# Fitting a minibinder to a PadR regulator, substitution by substitution

How does a small helical protein grip a surface that is part charged, part greasy and part bare backbone? That was the problem posed by this site on a PadR N-terminal domain-containing transcription regulator from the Terrabacteria group. Arginines, tyrosines and glycines lay close together, and any polar group stripped of water there would need a new partner.

Target sequence: MARTMSEPTYFILAALLDGPSHGYGVIKLAEQESGGRVRLAVGTLYGALDRLAGAGLVELDREETVQGRPRRYYRITPAGREAVTAEAERMRQAARAVTRRISPRTAQA

Starting minibinder, 88 residues: SKEDELDAILKRIDALLAYALKNGFISKKQYDEILQSMDGAPNGVDAAARYIVILQKIMRANPGSSKFAEEVEKLARDFEEFRKKYGV

Folding the sequences together gives this model.
């Protein structure tokens, strides 16, 4: 059985689904999308990006200069899209086990 | 493993930057600028190297904090040992 994806990893990959992003952008979006639960320190982000790149789930998209400084953009790969999509479905199914039992009028939300 | 050891180094870096911010060695504006400046780092090893240089500059600008200085110097030595061990 594949290892469970960590919540930080999930939101890093999710942050890249709409297109490439730079590291600071990923940090901000992960915090926003997780409701504040995932607050990535920059070092933690780079450790995660190194691991994800080694696993083939993300890759460098481009490098450009912004305000006189280099900025690297990362993109999710097809394997990364597959991984985060599978994790999202796993979580949806887990949530359905609860929601179908507690409120018939809102169980599908 | 190499990835676990790098992660530990990066977490120590994050903690020292947070400490520097909390104790007023750097402003919130400076902290944010440091975070944004790392967007150009090609990988975590390069990011760690750049952060340690920054931490050393903060250390030298704040000589009255011996605890901070000791930890920054130990981190720098540990990072150099890491680089030699893994050929990076």
């Amino acid at each position: 059985m594949a290892r469970t994806m960590s919540e930080p990893t999930y939101f890093i990959l999710a942050a890249l689904l709409d297109g490439p992003s730079h590291g600071y952008g990923v940090i901000k979006l992960a915090e926003q999308e997780s409701g504040g639960r995932v607050r990535l320190a920059v070092g933690t982000l780079y450790g995660a990006l190194d691991r994800l790149a080694g696993a083939g789930l993300v890759e460098l998209d481009r490098e450009e200069t912004v305000q006189g400084r280099p900025r690297r953009y990362y993109r999710i790969t097809p394997a990364g899209r597959e991984a985060v999509t599978a994790e999202a479905e796993r979580m949806r199914q887990a949530a359905r086990a609860v929601t179908r039992r507690i409120s018939p009028r809102t169980a599908q939300a | 493993s190499k990835e676990d050891e790098l992660d530990a180094i990066l977490k120590r870096i994050d903690a020292l930057l947070a400490y520097a911010l909390k104790n007023g060695f750097i402003s919130k504006k400076q902290y944010d600028e440091i975070l944004q400046s790392m967007d150009g780092a090609p990988n975590g090893v390069d990011a760690a190297a750049r952060y340690i240089v920054i931490l050393q500059k903060i250390m030298r600008a704040n000589p009255g904090s011996s605890k901070f200085a000791e930890e920054v110097e130990k981190l720098a030595r540990d990072f150099e040992e890491f680089r030699k061990k893994y050929g990076v």

Every structure here, and every verdict on binding, was computed rather than measured. Each mutant was built from and compared with the template, meaning the best design up to that point. Substitutions always refer to the binder.

## p.Asn43His

Let's talk about p.Asn43His. It was predicted to hurt binding. The binder's loop residue Asn43 had only grazed target Tyr46 and Asp50. The histidine version could not be placed reliably on the target, leaving the cause unclear.

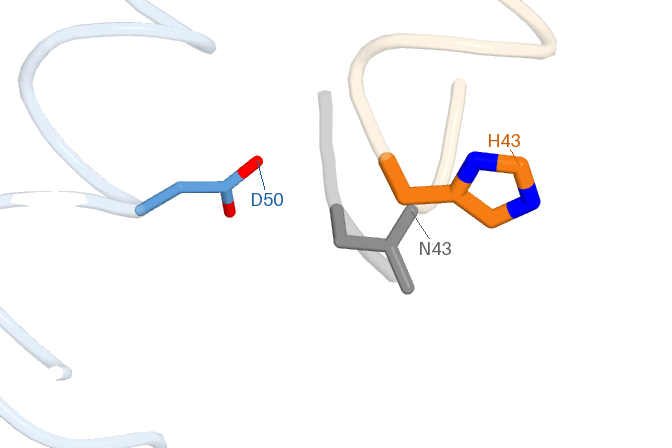
The p.Asn43His substitution near target Asp50, with the old side chain in gray, the new one in orange and the target in blue. These views use one predicted model apiece and draw its polar contacts as dashes; the description keeps to bonds found in a majority of the models.

## p.Gly40Tyr

The p.Gly40Tyr change was neutral for predicted binding. At the end of binder helix 2, Gly40 had shared a backbone hydrogen bond with target Pro70. Tyrosine instead lay against target Arg69, Pro70 and Arg71, while binder Met38 reached target Leu45. The added contact may simply have offset the lost bond.

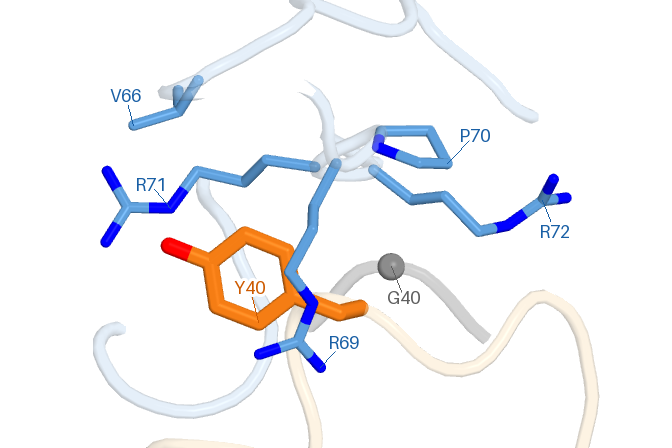
The p.Gly40Tyr substitution beside target Arg69, Pro70 and Arg71.

## p.Gly44His

Upon p.Gly44His, the complex was predicted to form less readily. Gly44, in binder helix 3, had hydrogen-bonded through its backbone to target Asp50. No trustworthy arrangement emerged with histidine, perhaps because a ring crowded that close approach.

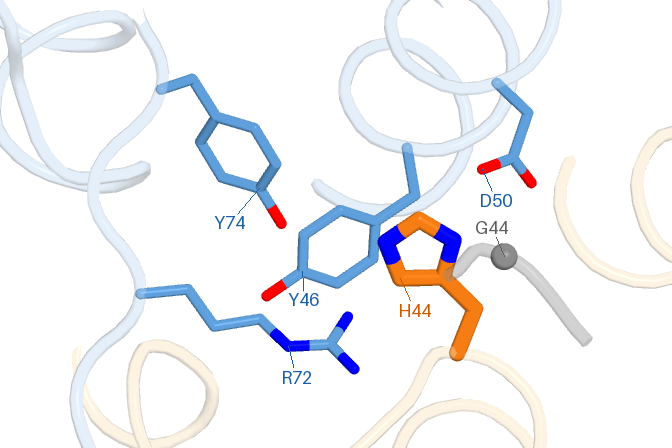
The p.Gly44His substitution with target Tyr46, Asp50, Arg72 and Tyr74.

## p.Ser37Asp + p.Asn43Arg

Honestly, the p.Ser37Asp + p.Asn43Arg mutant looked like a large step backward in the predictions. Both binder positions had been peripheral, with Ser37 of helix 2 skimming target Arg69 and Asn43 near target Tyr46 and Asp50. Without a dependable model of the complex, neither new charge could be singled out.

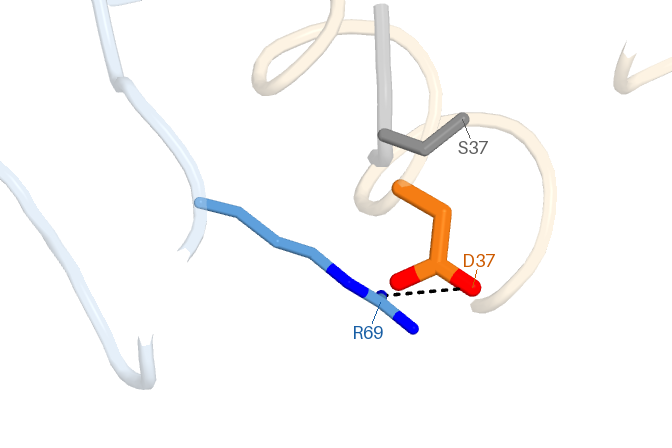
The p.Ser37Asp substitution near target Arg69.

## p.Ala41Glu

Let's turn to p.Ala41Glu. It left predicted binding about the same. Like alanine, glutamate at this binder loop position rested against target Tyr46, and it added a backbone hydrogen bond there. Binder Met38 also picked up target Gly23, Leu45 and Tyr46. The extra contacts brought no clear benefit, so the starting design remained the template.

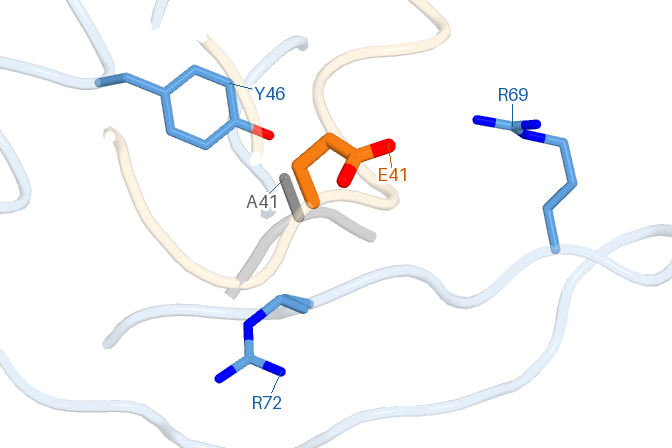
The p.Ala41Glu substitution with target Tyr46, Arg69 and Arg72.

## p.Leu10Lys + p.Ala41Ile

The p.Leu10Lys + p.Ala41Ile change badly hurt predicted binding. Leu10 of binder helix 1 had covered target Gly43, and binder Ala41 had met target Tyr46. The mutant's placement was uncertain. Burying a lysine could have been costly, as could fitting a branched isoleucine into the loop.

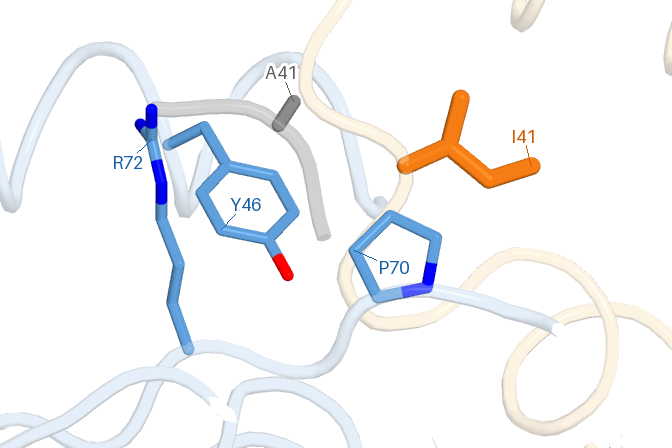
The p.Ala41Ile substitution with target Tyr46, Pro70 and Arg72.

## p.Leu35Val + p.Ala47Val

Upon p.Leu35Val + p.Ala47Val, the complex was predicted to form far more readily. Both binder positions kept their partners: residue 35 in helix 2 met target Tyr24 and Val42, and residue 47 in helix 3 met target Tyr46. Binder Ala41 lost its contact with that tyrosine.

One side chain shrank while the other grew, which may have matched these hydrophobic surfaces more closely. The credit could not be divided, and both valines entered the template.

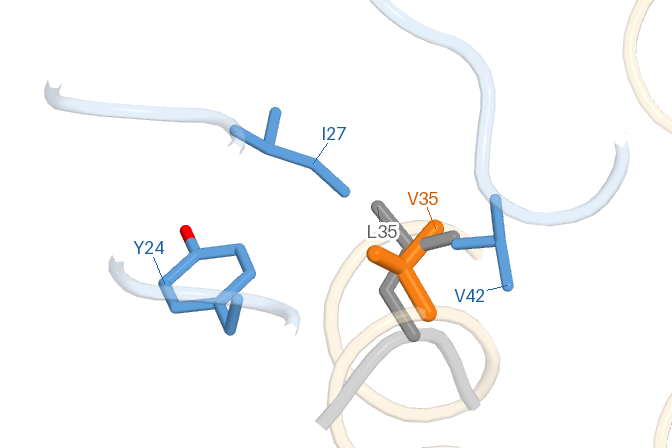
The p.Leu35Val substitution with target Tyr24, Ile27 and Val42.

## p.Asp39Leu + p.Ala41Met

Frankly, the p.Asp39Leu + p.Ala41Met mutant looked like a major computed setback. Asp39, in binder helix 2, had hydrogen-bonded to target His22 and the backbones of target Gly23, Tyr24 and Arg72, and had formed a salt bridge with target Arg71. Binder Ala41 was by then only lightly engaged. No reliable complex emerged, plausibly because leucine cannot replace a carboxylate's polar bonds, although methionine may have contributed.

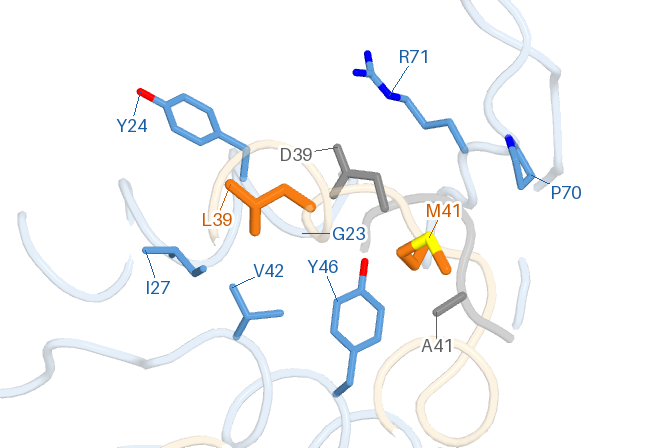
The p.Asp39Leu + p.Ala41Met substitutions with target Gly23, Tyr24, Tyr46 and Arg71.

## p.Gly40Ser + p.Pro42Glu

Let's talk about p.Gly40Ser + p.Pro42Glu. The pair was predicted to help binding. Binder Ser40 leaned on target Pro70 in place of glycine's backbone hydrogen bond. In the binder loop, Glu42 settled against target Arg72, which proline had only brushed in the template. Either closer contact might have helped, and both substitutions were carried forward.

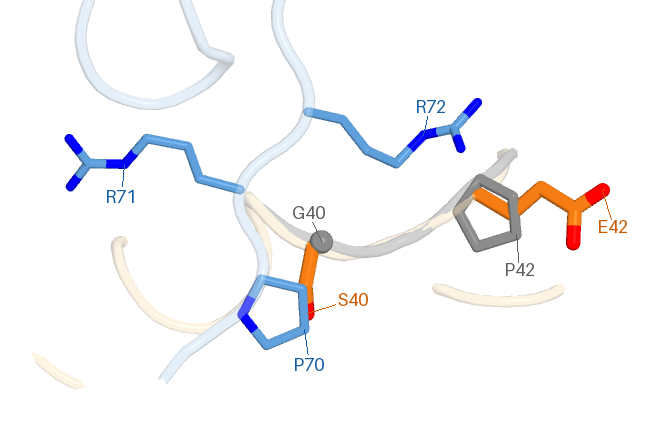
The p.Gly40Ser + p.Pro42Glu substitutions with target Pro70, Arg71 and Arg72.

## p.Asp14Leu

The p.Asp14Leu change sharply weakened predicted binding. Asp14, in binder helix 1, had sat against target Ala41 and Gly43, hydrogen-bonding to the backbone of target Gly43 and Thr44 and to the threonine's side chain. The leucine mutant had no convincing placement. A carboxylate suits exposed backbone NH groups, so leucine probably left these donors without a partner.

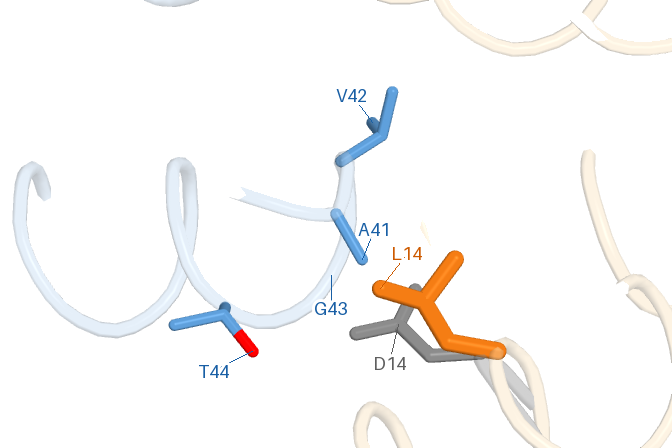
The p.Asp14Leu variant laid onto the earlier design's pose, with target Ala41, Val42, Gly43 and Thr44.

## p.Leu10Ile + p.Glu42Met

Upon p.Leu10Ile + p.Glu42Met, the complex was expected to form far less readily. Binder Ile10 still covered target Gly43, but binder Met42 scarcely reached target Arg72. Along binder helix 1, Glu3 and Asp4 lost their bonds to target Arg51, and Asp14 lost its hydrogen bond to target Gly43. That pattern hinted at a helix nudged by isoleucine's branching, though neither substitution was tested alone.

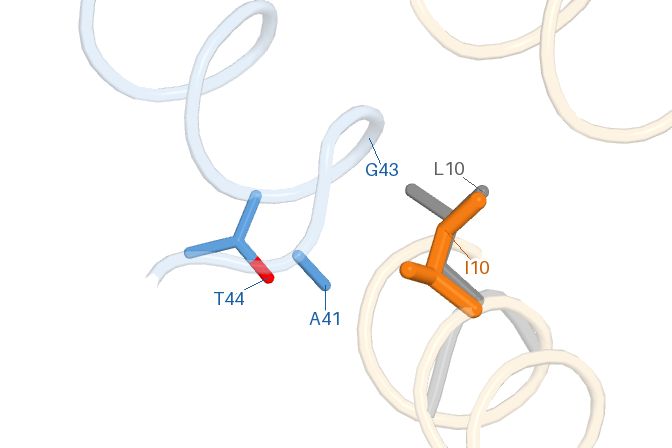
The p.Leu10Ile substitution with target Ala41, Gly43 and Thr44, with the old binder laid onto the new pose.

## p.Val35Lys + p.Gln36Tyr

Honestly, the p.Val35Lys + p.Gln36Tyr mutant looked much worse in the calculations. In binder helix 2, Lys35 retained target Tyr24 and Val42, while Tyr36 kept glutamine's contact with target Tyr24 and added a hydrogen bond to target Arg71. Binder Glu33 even gained a salt bridge with target Arg69. The contacts alone did not explain the loss, but holding a charged lysine against a hydrophobic patch may have been expensive.

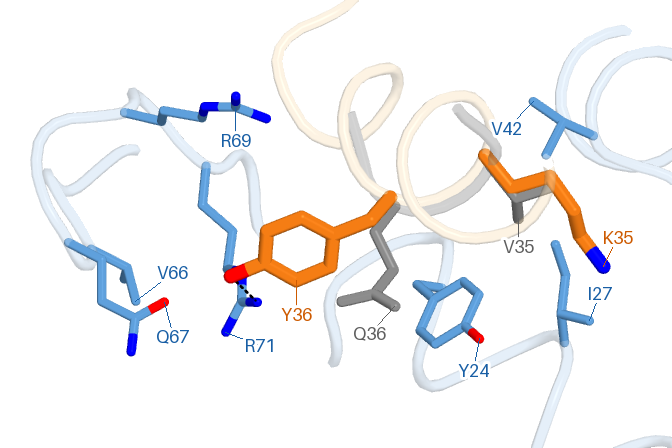
The p.Val35Lys + p.Gln36Tyr substitutions with target Tyr24, Val42, Arg69 and Arg71.

## p.Glu3Gln

Let's consider p.Glu3Gln. It improved predicted binding and joined the template. Near the start of binder helix 1, Glu3 had made a backbone hydrogen bond to target Arg51, whereas glutamine lay against that arginine. Why removing a negative charge helped here was not obvious. It might have eased repulsion with the binder's own Asp4 and Asp7.

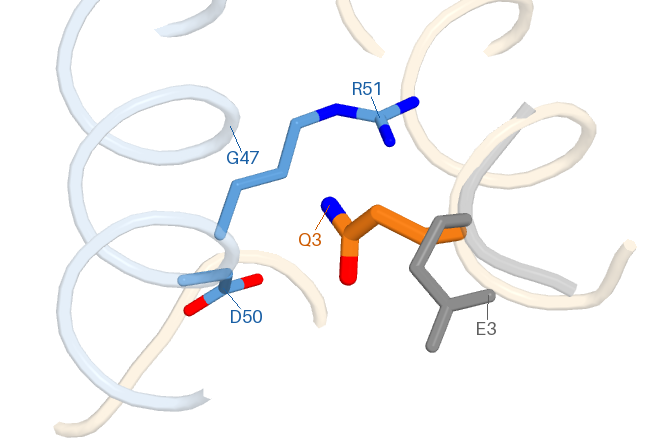
The p.Glu3Gln substitution with target Gly47, Asp50 and Arg51.

## p.Gln36Asp + p.Gly44Ala

The p.Gln36Asp + p.Gly44Ala change severely hurt modelled binding. Binder residue 36 traded its contact with target Tyr24 for salt bridges to target Arg69 and Arg71. Binder Ala44 kept the backbone bond to target Asp50 and pressed against it and target Tyr46, while binder Gln3 gained a hydrogen bond to the backbone of target Gly47. Crowding at position 44 or the lost tyrosine contact may have outweighed these additions.

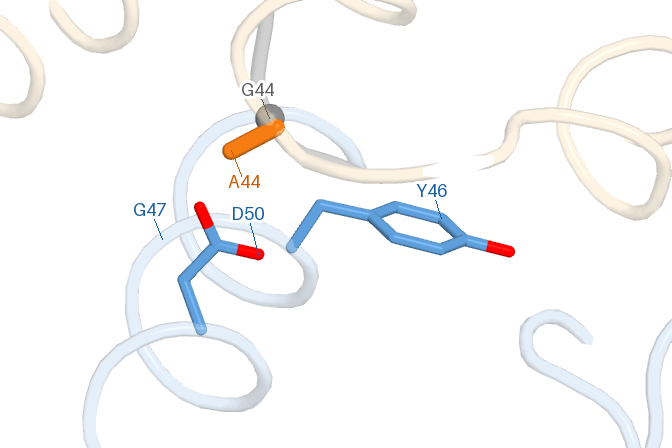
The p.Gly44Ala substitution with target Tyr46, Gly47 and Asp50.

## p.Tyr51Leu

Upon p.Tyr51Leu, the complex was predicted to form more readily, and the mutant became the template. Tyr51 of binder helix 3 had rested on target Val42, which leucine hardly reached. Less contact did not itself explain the gain, though a smaller side chain might have let its neighbors seat better.

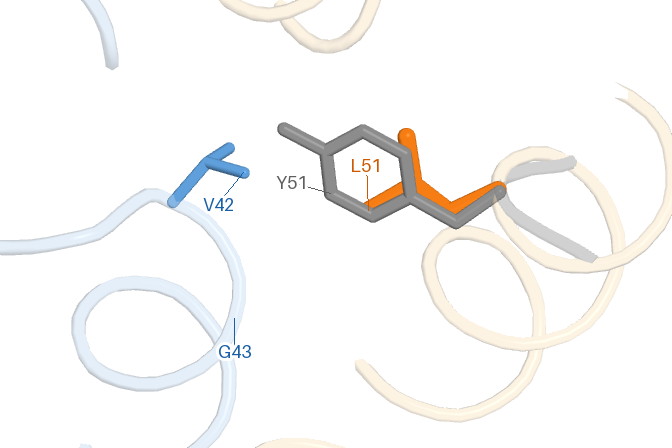
The p.Tyr51Leu substitution with target Val42 and Gly43.

## p.Asp14Thr + p.Asp39Tyr

Frankly, the p.Asp14Thr + p.Asp39Tyr mutant looked like a long step backward for predicted binding. It removed both the carboxylate facing target Gly43 and Thr44 and the one engaging target His22, Gly23, Tyr24 and Arg71. The complex could not be modelled with confidence, probably because neither a short threonine nor a bulky tyrosine could rebuild those networks.

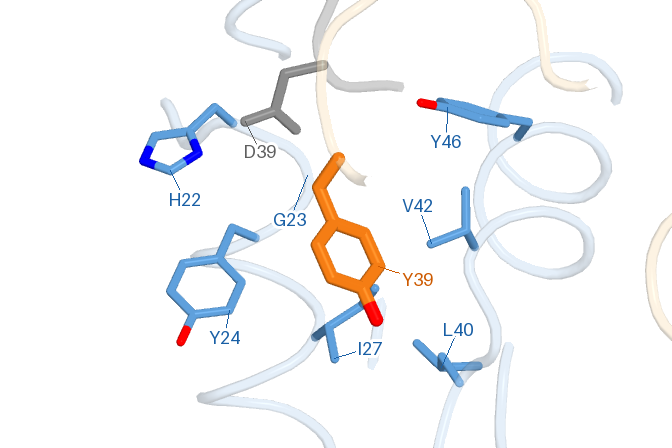
The p.Asp39Tyr substitution with target His22, Gly23 and Tyr24.

## p.Val35Thr + p.Gln36Glu

Let's look at p.Val35Thr + p.Gln36Glu. It made little difference to predicted binding and was not kept. Binder Thr35 still met target Tyr24 and Val42, and binder Glu36 stayed against that tyrosine while adding a salt bridge to target Arg71. Both replacements roughly preserved side-chain shape, which may explain the tolerance.

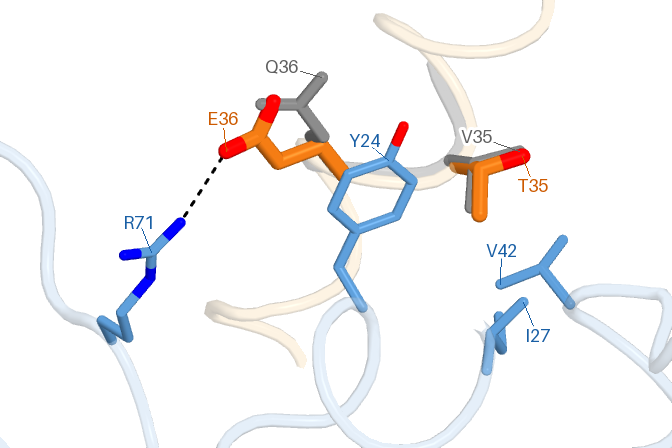
The p.Val35Thr + p.Gln36Glu substitutions with target Tyr24, Val42 and Arg71.

## p.Glu42Arg

The p.Glu42Arg change was neutral for computed binding, so glutamate stayed. In this template, the binder's loop residue 42 only skirted target Arg72 and Tyr74, and arginine did likewise. Tolerance of a full charge reversal suggested that charge mattered little there.

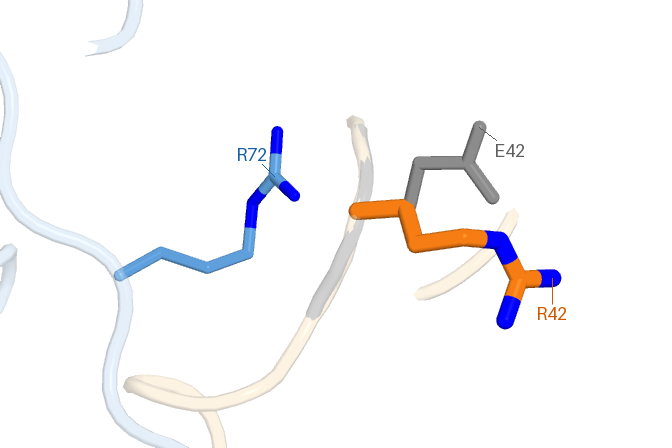
The p.Glu42Arg substitution near target Arg72.

## The resulting design

The best design carried p.Glu3Gln + p.Leu35Val + p.Gly40Ser + p.Pro42Glu + p.Ala47Val + p.Tyr51Leu. It was predicted to bind far better than the start, with a confidently modelled interface.

Final sequence: SKQDELDAILKRIDALLAYALKNGFISKKQYDEIVQSMDSAENGVDVAARLIVILQKIMRANPGSSKFAEEVEKLARDFEEFRKKYGV

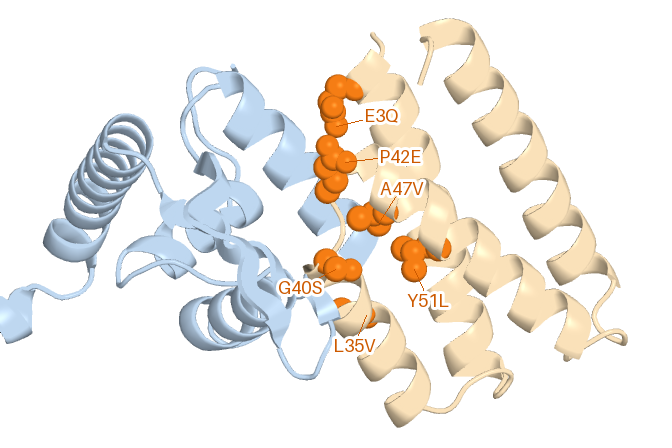
The whole final complex, with the target in pale blue, the binder in pale orange and side chains that differ from the start as orange spheres.

## What this target wants from a binder

The predictions favored two binder aspartates as polar anchors: Asp14 against target Gly43 and Thr44, and Asp39 among target His22, Gly23, Tyr24 and Arg71. Every mutant lacking either fared far worse, although only Asp14 was replaced alone. Binder Asp4 and Asp7 supplied salt bridges to target Arg51, with neutral Gln3 preferred alongside.

Around those anchors, the models favored modest hydrophobic side chains. Binder Leu10 covered target Gly43, binder Val35 met target Tyr24 and Val42, and binder Met38 and Val47 met target Tyr46. Leucine outranked tyrosine at binder position 51. Glutamine or glutamate at binder position 36 maintained contact with target Tyr24, binder Ser40 rested on target Pro70, and tiny binder Gly44 approached target Asp50.

The predictions argued against replacing the anchor aspartates or enlarging binder Asn43 and Gly44. On the weaker evidence of paired substitutions, they also discouraged changing binder Leu10 or putting lysine at binder position 35. Extra salt bridges were no guarantee of better predicted binding, which seemed to depend more on side chains that fitted the surface and satisfied the target's exposed backbone.